Changing an antibody Fv against D-alanyl carrier protein

Target, the D-alanyl carrier protein of Lactobacillus acidophilus: MDTKQGVLDILNDLTGEDLSDQMDENIFDNGLMDSMASVQMLLSLQEKFDIDVPVSEFNREEWDTPNKIVAKVESLENE

Starting antibody Fv: VH: EVQLLESGGGLVQPGGSLRLSCAASGFTLSDNTVSWVRQAPGKGLEWVSAISEGIGSTYYADSVKGRFTISRDNSKNTLYLQMNSLRAEDTAVYYCAKFHFLGVALDFWGQGTLVTVSS VL: DIQMTQSPSSLSASVGDRVTITCRASQSKPSVYNWYQQKPGKAPKLLIYAASSLQSGVPSRFSGSGSGTDFTLTISSLQPEDFATYYCQQFANGTFTFGQGTKVEIK

This is the structural model for those sequences.
């Protein structure tokens, strides 16, 4: 399972939308994500990719598009 | 100062309906996730529902899905819980509470309003 | 589908005692844990968030710790105002789940 598809699956579960053609869309500005969904996203990413993503280190601007989320997860997988 | 004030509780028969209100001050409801939490007499806390900031996605516990509707009126800075098809097990004090993102916790609570469902 | 079990369900203690309350999740999943205090006739009050962070205005005799499935609330020296019911709370699977509560009573 590649990181991009795993992230998109989580986002689909959270938003109800297939974001594969919206990789650069800001998902907070368009209303698809909110604070509760963000916490659940971080928890789901930790479980799926076996990474450590503390909520206290969450900066919305670093996670506000699918491409940014994928890049962040890839970075955390290589630590 | 953050304050939450619930109202609208009372006695209702099974199958009946009530609408609870929660007036918020000291913060903007539409900038925050807010929740309803209930407590049956002599029992523990049970989360009921939440409405998120912004466009206001809604979330429900399985025990109330299809019967309860959370909403808000941003012009009045007021949260609502419409409760339909009420059952005896819905008897509880209903609290509204503010979500705190960094703690993933409910950091401010109202005083609660009692709903009694009885024949 | 995660269950939260607090231990003990109730306890009796004296002023000055060290009190420990444990919350256990039924599954080991990434989640966030918080602790609340509730006195009779009052709303719950947040004490500890994110397992170990002390909420503003809460006395330093309260502390939280733990990881995985086991989390604890400790009161280092029980005071008269600490007799209350304590709840753990988990956020997971998009929802809030509370433990059943631990009643702390005067011995």
């Amino acid at each position: 399972m590649d990181t991009k598809q795993g992230v998109l699956d989580i986002l689909n579960d959270l938003t109800g939308e297939d974001l594969s053609d919206q990789m650069d869309e800001n998902i907070f500005d368009n209303g698809l994500m909110d604070s509760m969904a963000s916490v659940q996203m971080l928890l789901s990413l930790q479980e799926k990719f076996d990474i450590d993503v503390p909520v206290s280190e969450f900066n919305r601007e670093e996670w506000d598009t699918p491409n940014k989320i994928v890049a962040k997860v890839e970075s955390l997988e290589n630590e | 100062e953050v304050q939450l004030l619930e109202s609208g509780g009372g006695l209702v028969q099974p199958g009946g309906s009530l609408r609870l209100s929660c007036a918020a001050s000291g913060f903007t409801l539409s900038d925050n996730t807010v929740s309803w939490v209930r407590q049956a007499p002599g029992k523990g806390l049970e989360w009921v529902s939440a409405i998120s900031e912004g466009i206001g996605s809604t979330y429900y516990a399985d025990s109330v899905k299809g019967r309860f509707t959370i909403s808000r009126d941003n012009s009045k800075n007021t949260l609502y819980l419409q409760m339909n098809s009420l059952r005896a097990e819905d008897t509880a004090v209903y609290y509204c509470a503010k979500f705190h993102f960094l703690g993933v916790a409910l950091d401010f609570w109202g005083q609660g309003t009692l709903v009694t469902v009885s024949s | 589908d995660i269950q939260m079990t607090q231990s003990p369900s109730s306890l009796s203690a004296s002023v000055g005692d060290r009190v420990t309350i444990t919350c256990r999740a039924s599954q080991s999943k990434p989640s966030v844990y918080n602790w609340y205090q509730q006195k009779p006739g009052k709303a719950p009050k947040l004490l500890i968030y994110a397992a170990s962070s002390l909420q503003s205005g809460v006395p330093s005799r309260f502390s939280g710790s733990g990881s995985g499935t086991d989390f604890t609330l400790t009161i280092s020296s029980l005071q008269p105002e600490d007799f209350a019911t304590y709840y753990c709370q988990q956020f997971a699977n998009g929802t809030f789940t509370f433990g059943q509560g631990t009643k702390v009573e005067i011995k």

The site centres on a target helix carrying polar S35, S38 and Q40, hydrophobic M36, V39 and L43, and acidic E47. Loop residues G31 and D34 precede it, and V55, F58 and R60 lie alongside. Antibody residues are marked VH or VL and numbered sequentially along each chain; unmarked residues belong to the target.

All structures and binding effects here are model predictions, so experiments might show something different.

Design 1. What do VH F101W and VL P30N do to the starting design? VH F101 rests against S35, S38, V39, V55 and F58, and VL P30 against L43, Q46 and E47. Result: The pair is predicted to be deleterious. Tryptophan loses V55 and asparagine keeps only Q46, so reduced hydrophobic contact at either position may be responsible.

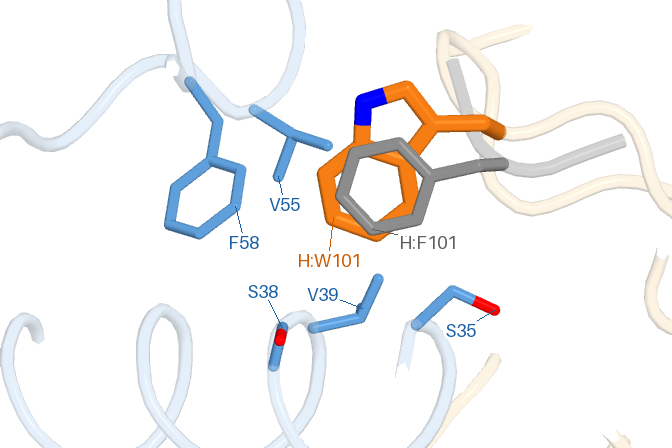
VH F101W beside S35, S38, V39, V55 and F58, with the old side chain gray, the new one orange and target residues blue. The close-ups each come from a single predicted structure, whose polar contacts are dashed; only those that persist from model to model count as bonds in the text.

Design 2. How do VH T33I, VL P30Q and VL F91L fare together? The threonine hydrogen-bonds to S35 and touches M36, the proline meets L43, Q46 and E47, and the phenylalanine covers M36, V39 and L43. Result: They are expected to hurt greatly. Isoleucine keeps its neighbours but cannot make the hydrogen bond, glutamine has no lasting contact, and leucine only grazes the helix. VH I55 also loses G31 and VH F101 loses F58, suggesting widespread loosening.

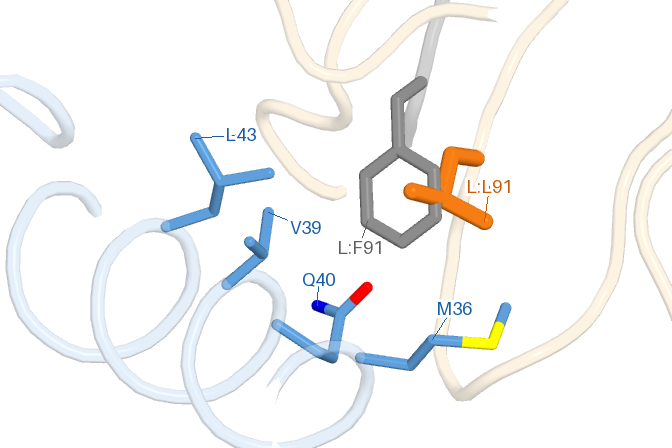
VL F91L with M36, V39, Q40 and L43.

Design 3. What follows from VH Y59W and VL G94L? The tyrosine hydrogen-bonds to D34 and touches M36, while the glycine backbone bonds to Q40. Result: The predicted effect is neutral, and the start remains the running best. Tryptophan gives up the D34 bond, leucine adds packing against M36 and Q40, and VH F99 gains M36. The gains may offset the loss.

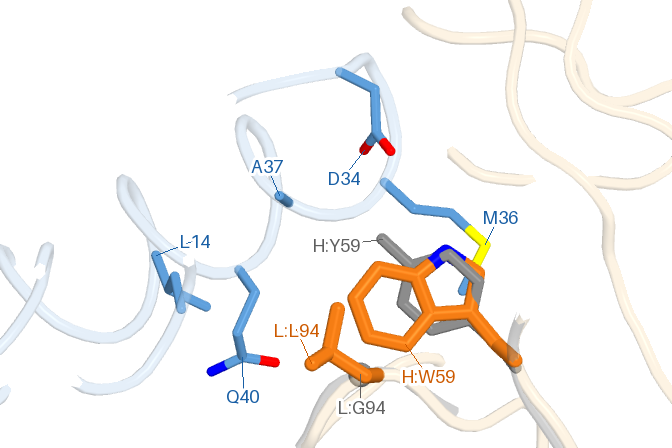
VL G94L and VH Y59W among L14, D34, M36, A37 and Q40.

Design 4. What about VH E53H with VH V104Y? The CDR-H2 glutamate hydrogen-bonds to the side chain and backbone of S35 and forms a salt bridge with R60. The valine touches V39 and V55. Result: This design is predicted to be strongly deleterious. It cannot be placed reliably on the target. Loss of the negative charge and crowding by tyrosine are both plausible causes.

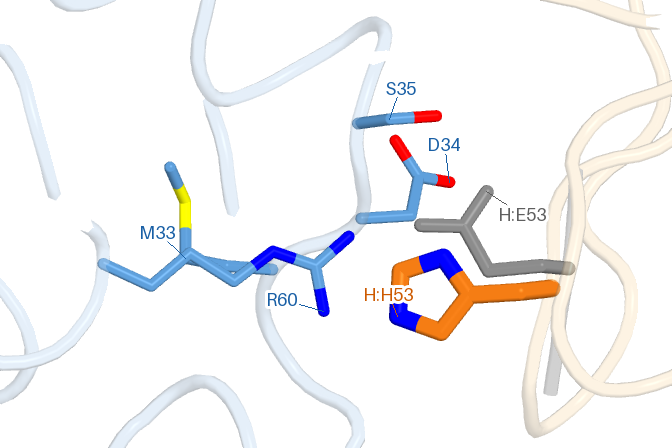
VH E53H near M33, D34, S35 and R60.

Design 5. What happens with VH S57T, VH Y59M and VL A92P? The serine grazes D34, the tyrosine bonds to D34 and touches M36, and the alanine skims Q40 and L43. Result: The combination is expected to hurt. Threonine stays marginal, methionine keeps only M36, proline makes no stable contact, and VL F91 loses L43. The missing D34 bond probably contributes.

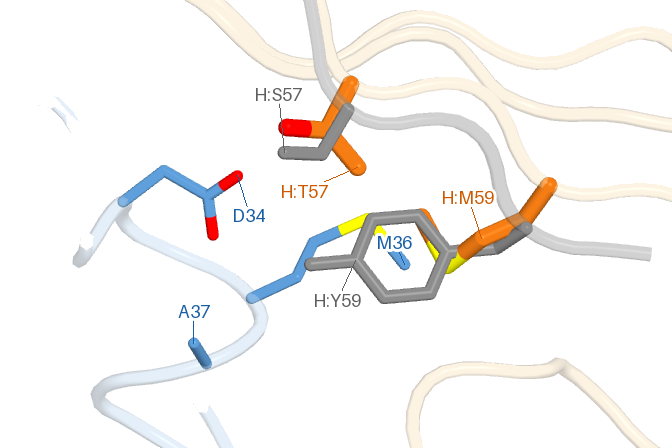
VH Y59M and VH S57T beside D34, M36 and A37.

Design 6. What comes of VH F99A, VL F91W and VL F96I? VL F91 covers M36, V39 and L43, whereas VH F99 only brushes S35 and V39, and VL F96 brushes M36. Result: A deleterious effect is predicted. Tryptophan adds Q40, but neither smaller residue holds a contact. VH L102 gains S35 and a backbone bond to M36, while VH F101 trades S35, V39 and F58 for S56. This apparent shift of CDR-H3 may cost more than it gains.

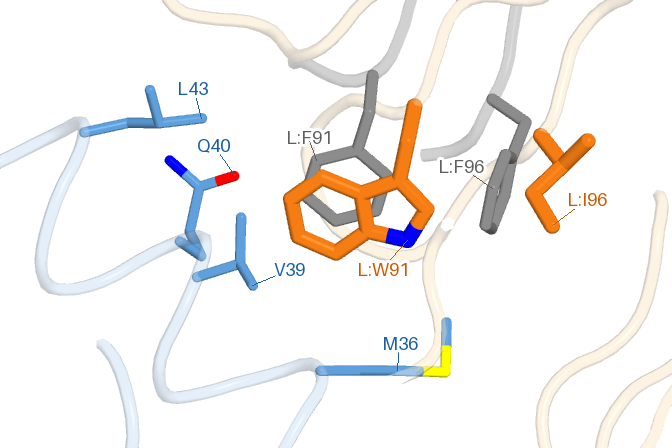
VL F91W and VL F96I with M36, V39, Q40 and L43.

Design 7. How does the interface respond to VH E53R and VL P30D? The glutamate engages S35 and R60, and the proline lies against L43, Q46 and E47. Result: The changes are expected to hurt severely. No dependable bound arrangement emerges. Charge repulsion is a reasonable guess, since arginine would sit near R60 and aspartate near E47.

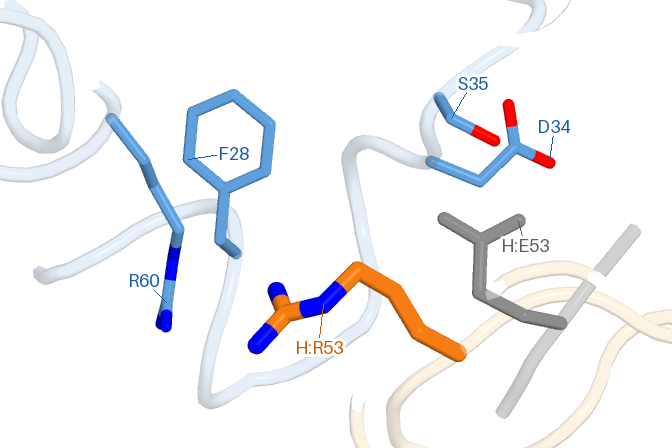
VH E53R near F28, D34, S35 and R60.

Design 8. What do VH I55H and VL P30Y bring? The isoleucine touches G31, and the proline L43, Q46 and E47. Result: They are predicted to be neutral and are not kept. Histidine retains G31, while tyrosine loses L43 and gains a hydrogen bond to D50, possibly an even trade.

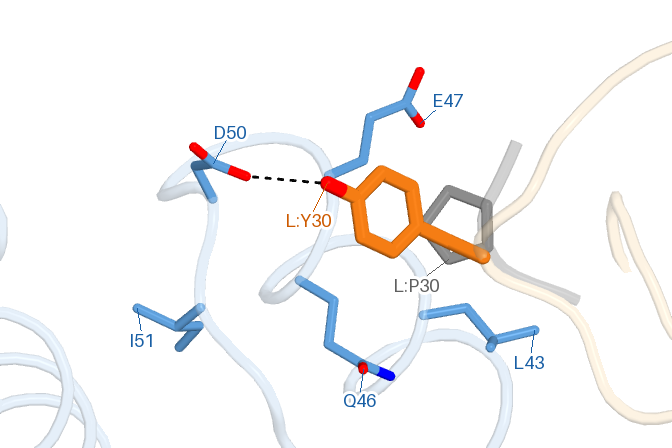
VL P30Y with L43, Q46, E47, D50 and I51.

Design 9. What about VH L102F with VL G94R? The leucine lightly touches V55 and S56, and the glycine offers only its backbone bond to Q40. Result: The pair is predicted to be beneficial and becomes the running best. Phenylalanine settles against S56. Arginine loses the Q40 bond but lies along L14, M36 and A37 and hydrogen-bonds to the L14 backbone. Both larger side chains seem to fill unused space, though their contributions cannot be separated.

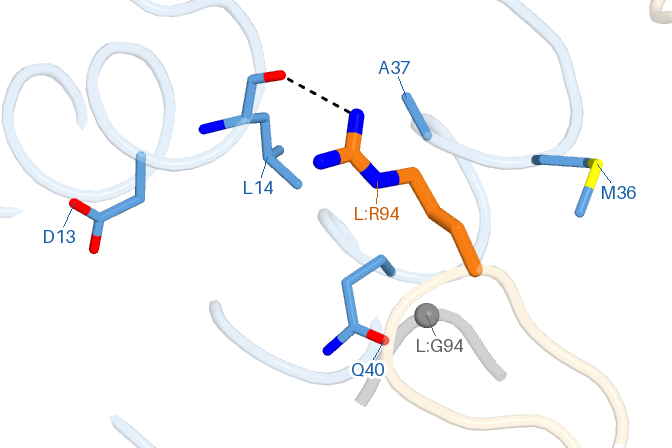
VL G94R among D13, L14, M36, A37 and Q40.

Design 10. How do VH Y59W and VL N93R fare on this new background? The tyrosine bonds to D34 and rests against D34 and M36, while the asparagine backbone bonds to Q40. Result: They are expected to hurt greatly. Arginine preserves the backbone bond, but tryptophan keeps only a faint contact with D34. Losing the tyrosine's interactions is the likelier cause, although the added charge could matter too.

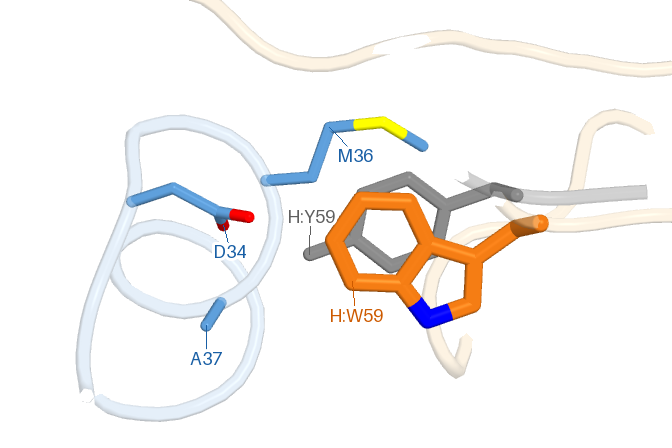
VH Y59W beside D34, M36 and A37.

Design 11. What happens with VH S52R, VH E53Y and VL F91M? The serine hydrogen-bonds to D34, the glutamate holds S35 and R60, and the phenylalanine now covers M36 and V39. Result: The prediction is strongly deleterious. The antibody's placement is too uncertain to assign contacts. Two bulky replacements in CDR-H2 may disrupt the polar network around D34 and S35.

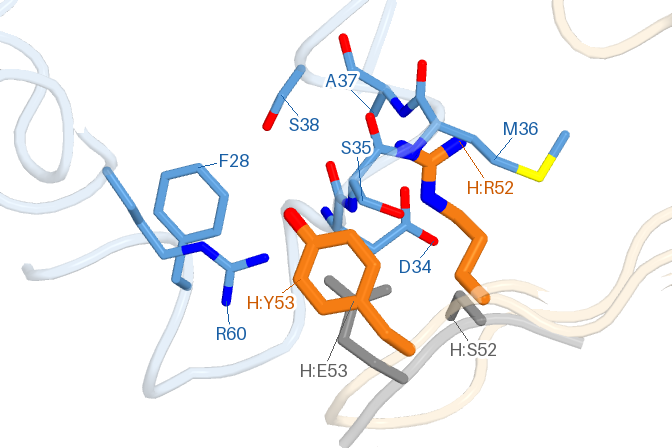
VH E53Y and VH S52R, overlaid on the earlier design's pose, near D34, S35, M36 and R60.

Design 12. What follows from VH F101Y and VL T95I? The phenylalanine sits among S35, S38, V39, V55 and F58, while the threonine has no lasting contact. Result: The pair is expected to hurt. Tyrosine hydrogen-bonds to S38 but loses V55, as tryptophan does in design 1, and isoleucine remains unengaged. This partly hydrophobic patch may fit a plain phenyl ring best.

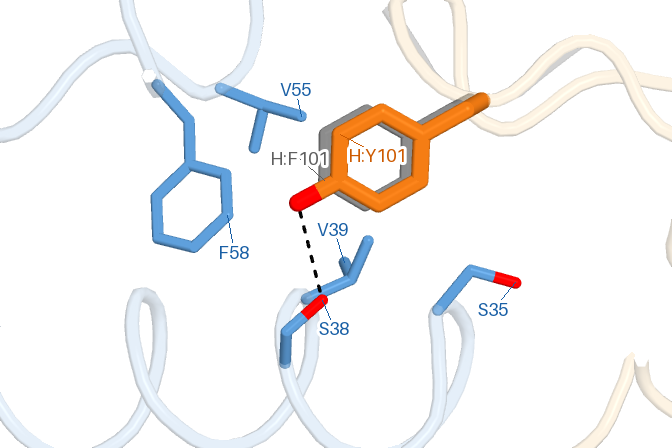
VH F101Y with S35, S38, V39, V55 and F58.

Design 13. What comes of VH S30I, VL S31G and VL R94I? VH S30 has no stable contact and VL S31 grazes L43. The arginine bonds to the L14 backbone and touches L14, M36 and A37. Result: These changes are expected to help, and all are carried forward. VL I94 gives up L14 and fits against M36, A37 and Q40, while the other two gain no contacts. A compact hydrophobic side chain may suit this helix face better, though effects on loop shape cannot be excluded.

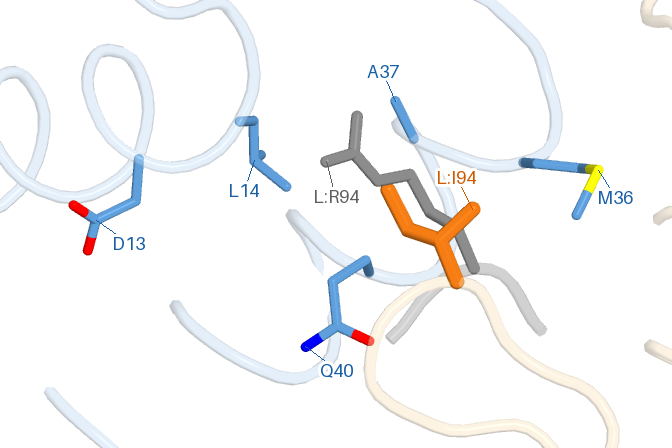
VL R94I among D13, L14, M36, A37 and Q40.

Design 14. What do VH S57N and VH G103Q bring? The serine only brushes D34, and the glycine makes no sustained contact. Result: Predicted to be beneficial, this design becomes the running best. Asparagine hydrogen-bonds to D34 and the G31 backbone, while glutamine remains unengaged. The asparagine amide probably accounts for the gain, reaching partners that serine and threonine do not, but it is not tested alone.

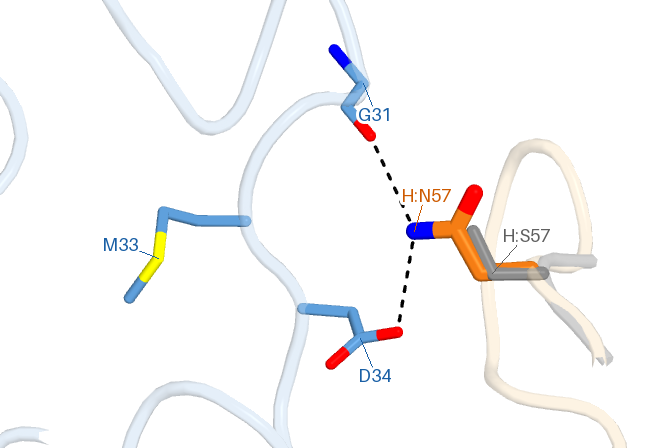
VH S57N beside G31, M33 and D34.

Design 15. How does the running best respond to VH Y59W and VL F91L? The tyrosine bonds to D34 and touches D34 and M36, and the phenylalanine covers M36 and V39. Result: The pair is predicted to be deleterious. Tryptophan keeps only M36, leucine merely skims M36, V39 and L43, and VL I94 loses A37. Both the missing bond and the thinner packing may contribute.

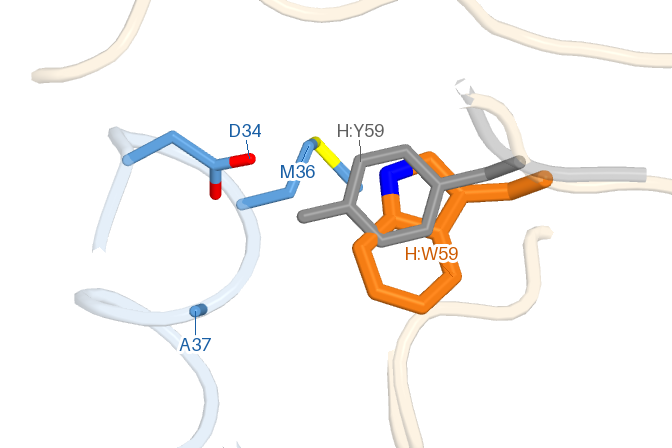
VH Y59W with D34, M36 and A37.

Design 16. What about VL G31N with VL V32I? Both existing CDR-L1 residues only graze L43. Result: A neutral effect is predicted, so neither is kept. Asparagine stays marginal, isoleucine meets L43 more fully, and VL I94 gains a backbone bond to Q40. The contacts do not explain the lack of benefit.

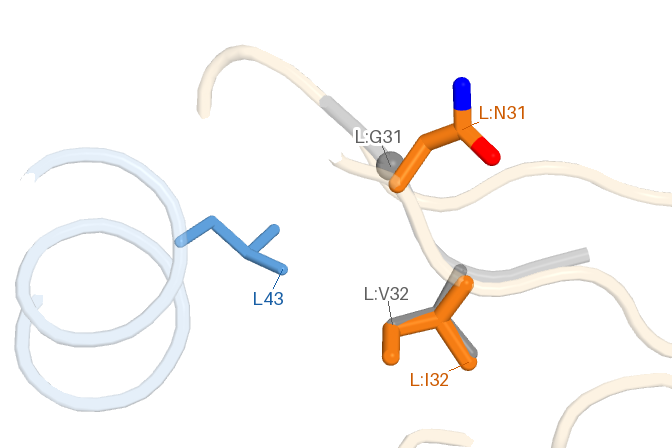
VL V32I and VL G31N beside L43.

Design 17. What happens with VH L106F and VL K29V? Neither existing residue has a lasting target contact in the running best. Result: This pair is predicted to be neutral and is not adopted. Neither replacement engages the target, which may explain the outcome, although VL F91 picks up L43 and VL I94 a backbone bond to Q40.

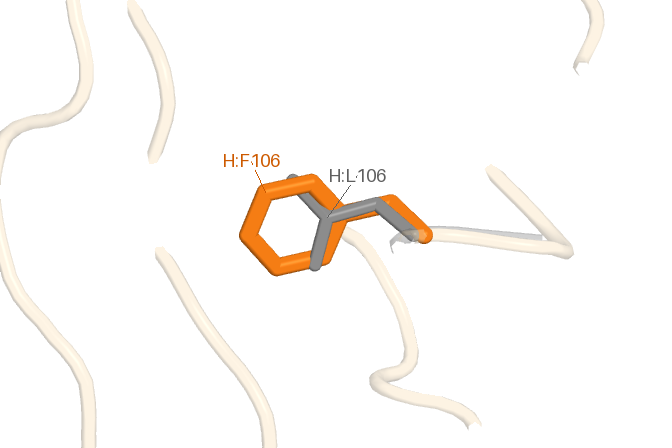
VH L106F, with no target residue close enough to be drawn.

The overall best is design 14, which is predicted to be far better than the start and has a confidently modelled interface. It carries VH S30I, VH S57N, VH L102F, VH G103Q, VL S31G and VL G94I.

Final sequence: VH: EVQLLESGGGLVQPGGSLRLSCAASGFTLIDNTVSWVRQAPGKGLEWVSAISEGIGNTYYADSVKGRFTISRDNSKNTLYLQMNSLRAEDTAVYYCAKFHFFQVALDFWGQGTLVTVSS VL: DIQMTQSPSSLSASVGDRVTITCRASQSKPGVYNWYQQKPGKAPKLLIYAASSLQSGVPSRFSGSGSGTDFTLTISSLQPEDFATYYCQQFANITFTFGQGTKVEIK

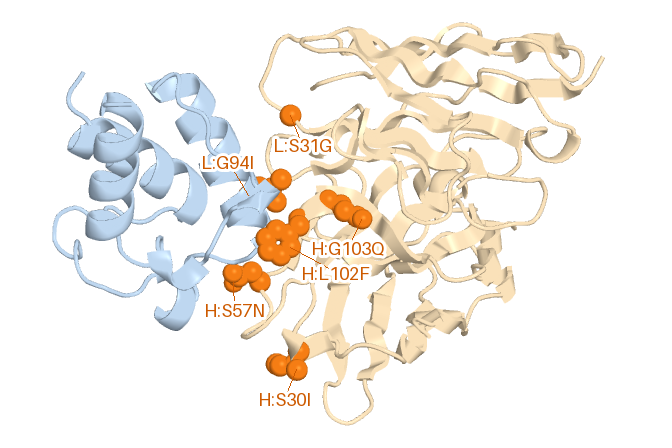
The final complex, with the target pale blue, the antibody pale orange and side chains that differ from the start as orange spheres.

What does this target want from a binder? The predictions favor a polar network beside a closely fitted hydrophobic patch, though each position's role is inferred from combined changes. On the polar side, they favor acidic VH E53 facing S35 and R60, with VH T33 also bonding to S35. VH S52, VH N57 and VH Y59 supply hydrogen bonds to D34, and VH N57 also reaches the G31 backbone.

On the hydrophobic side, they favor phenyl rings: VH F101 against V39, V55 and F58, VL F91 over M36 and V39, and VH F99 and VL F96 around M36. VH V104 adds contact with V39 and V55, VH F102 covers S56, and branched VL I94 fits against M36, A37 and Q40.

The predictions disfavor designs that replace VH E53, remove the hydroxyl-bearing ring of VH Y59, enlarge VH F101, exchange VL F91, or swap VL P30 for an amide or acid. Extra contacts near L43 at the edge of the site bring no clear predicted benefit.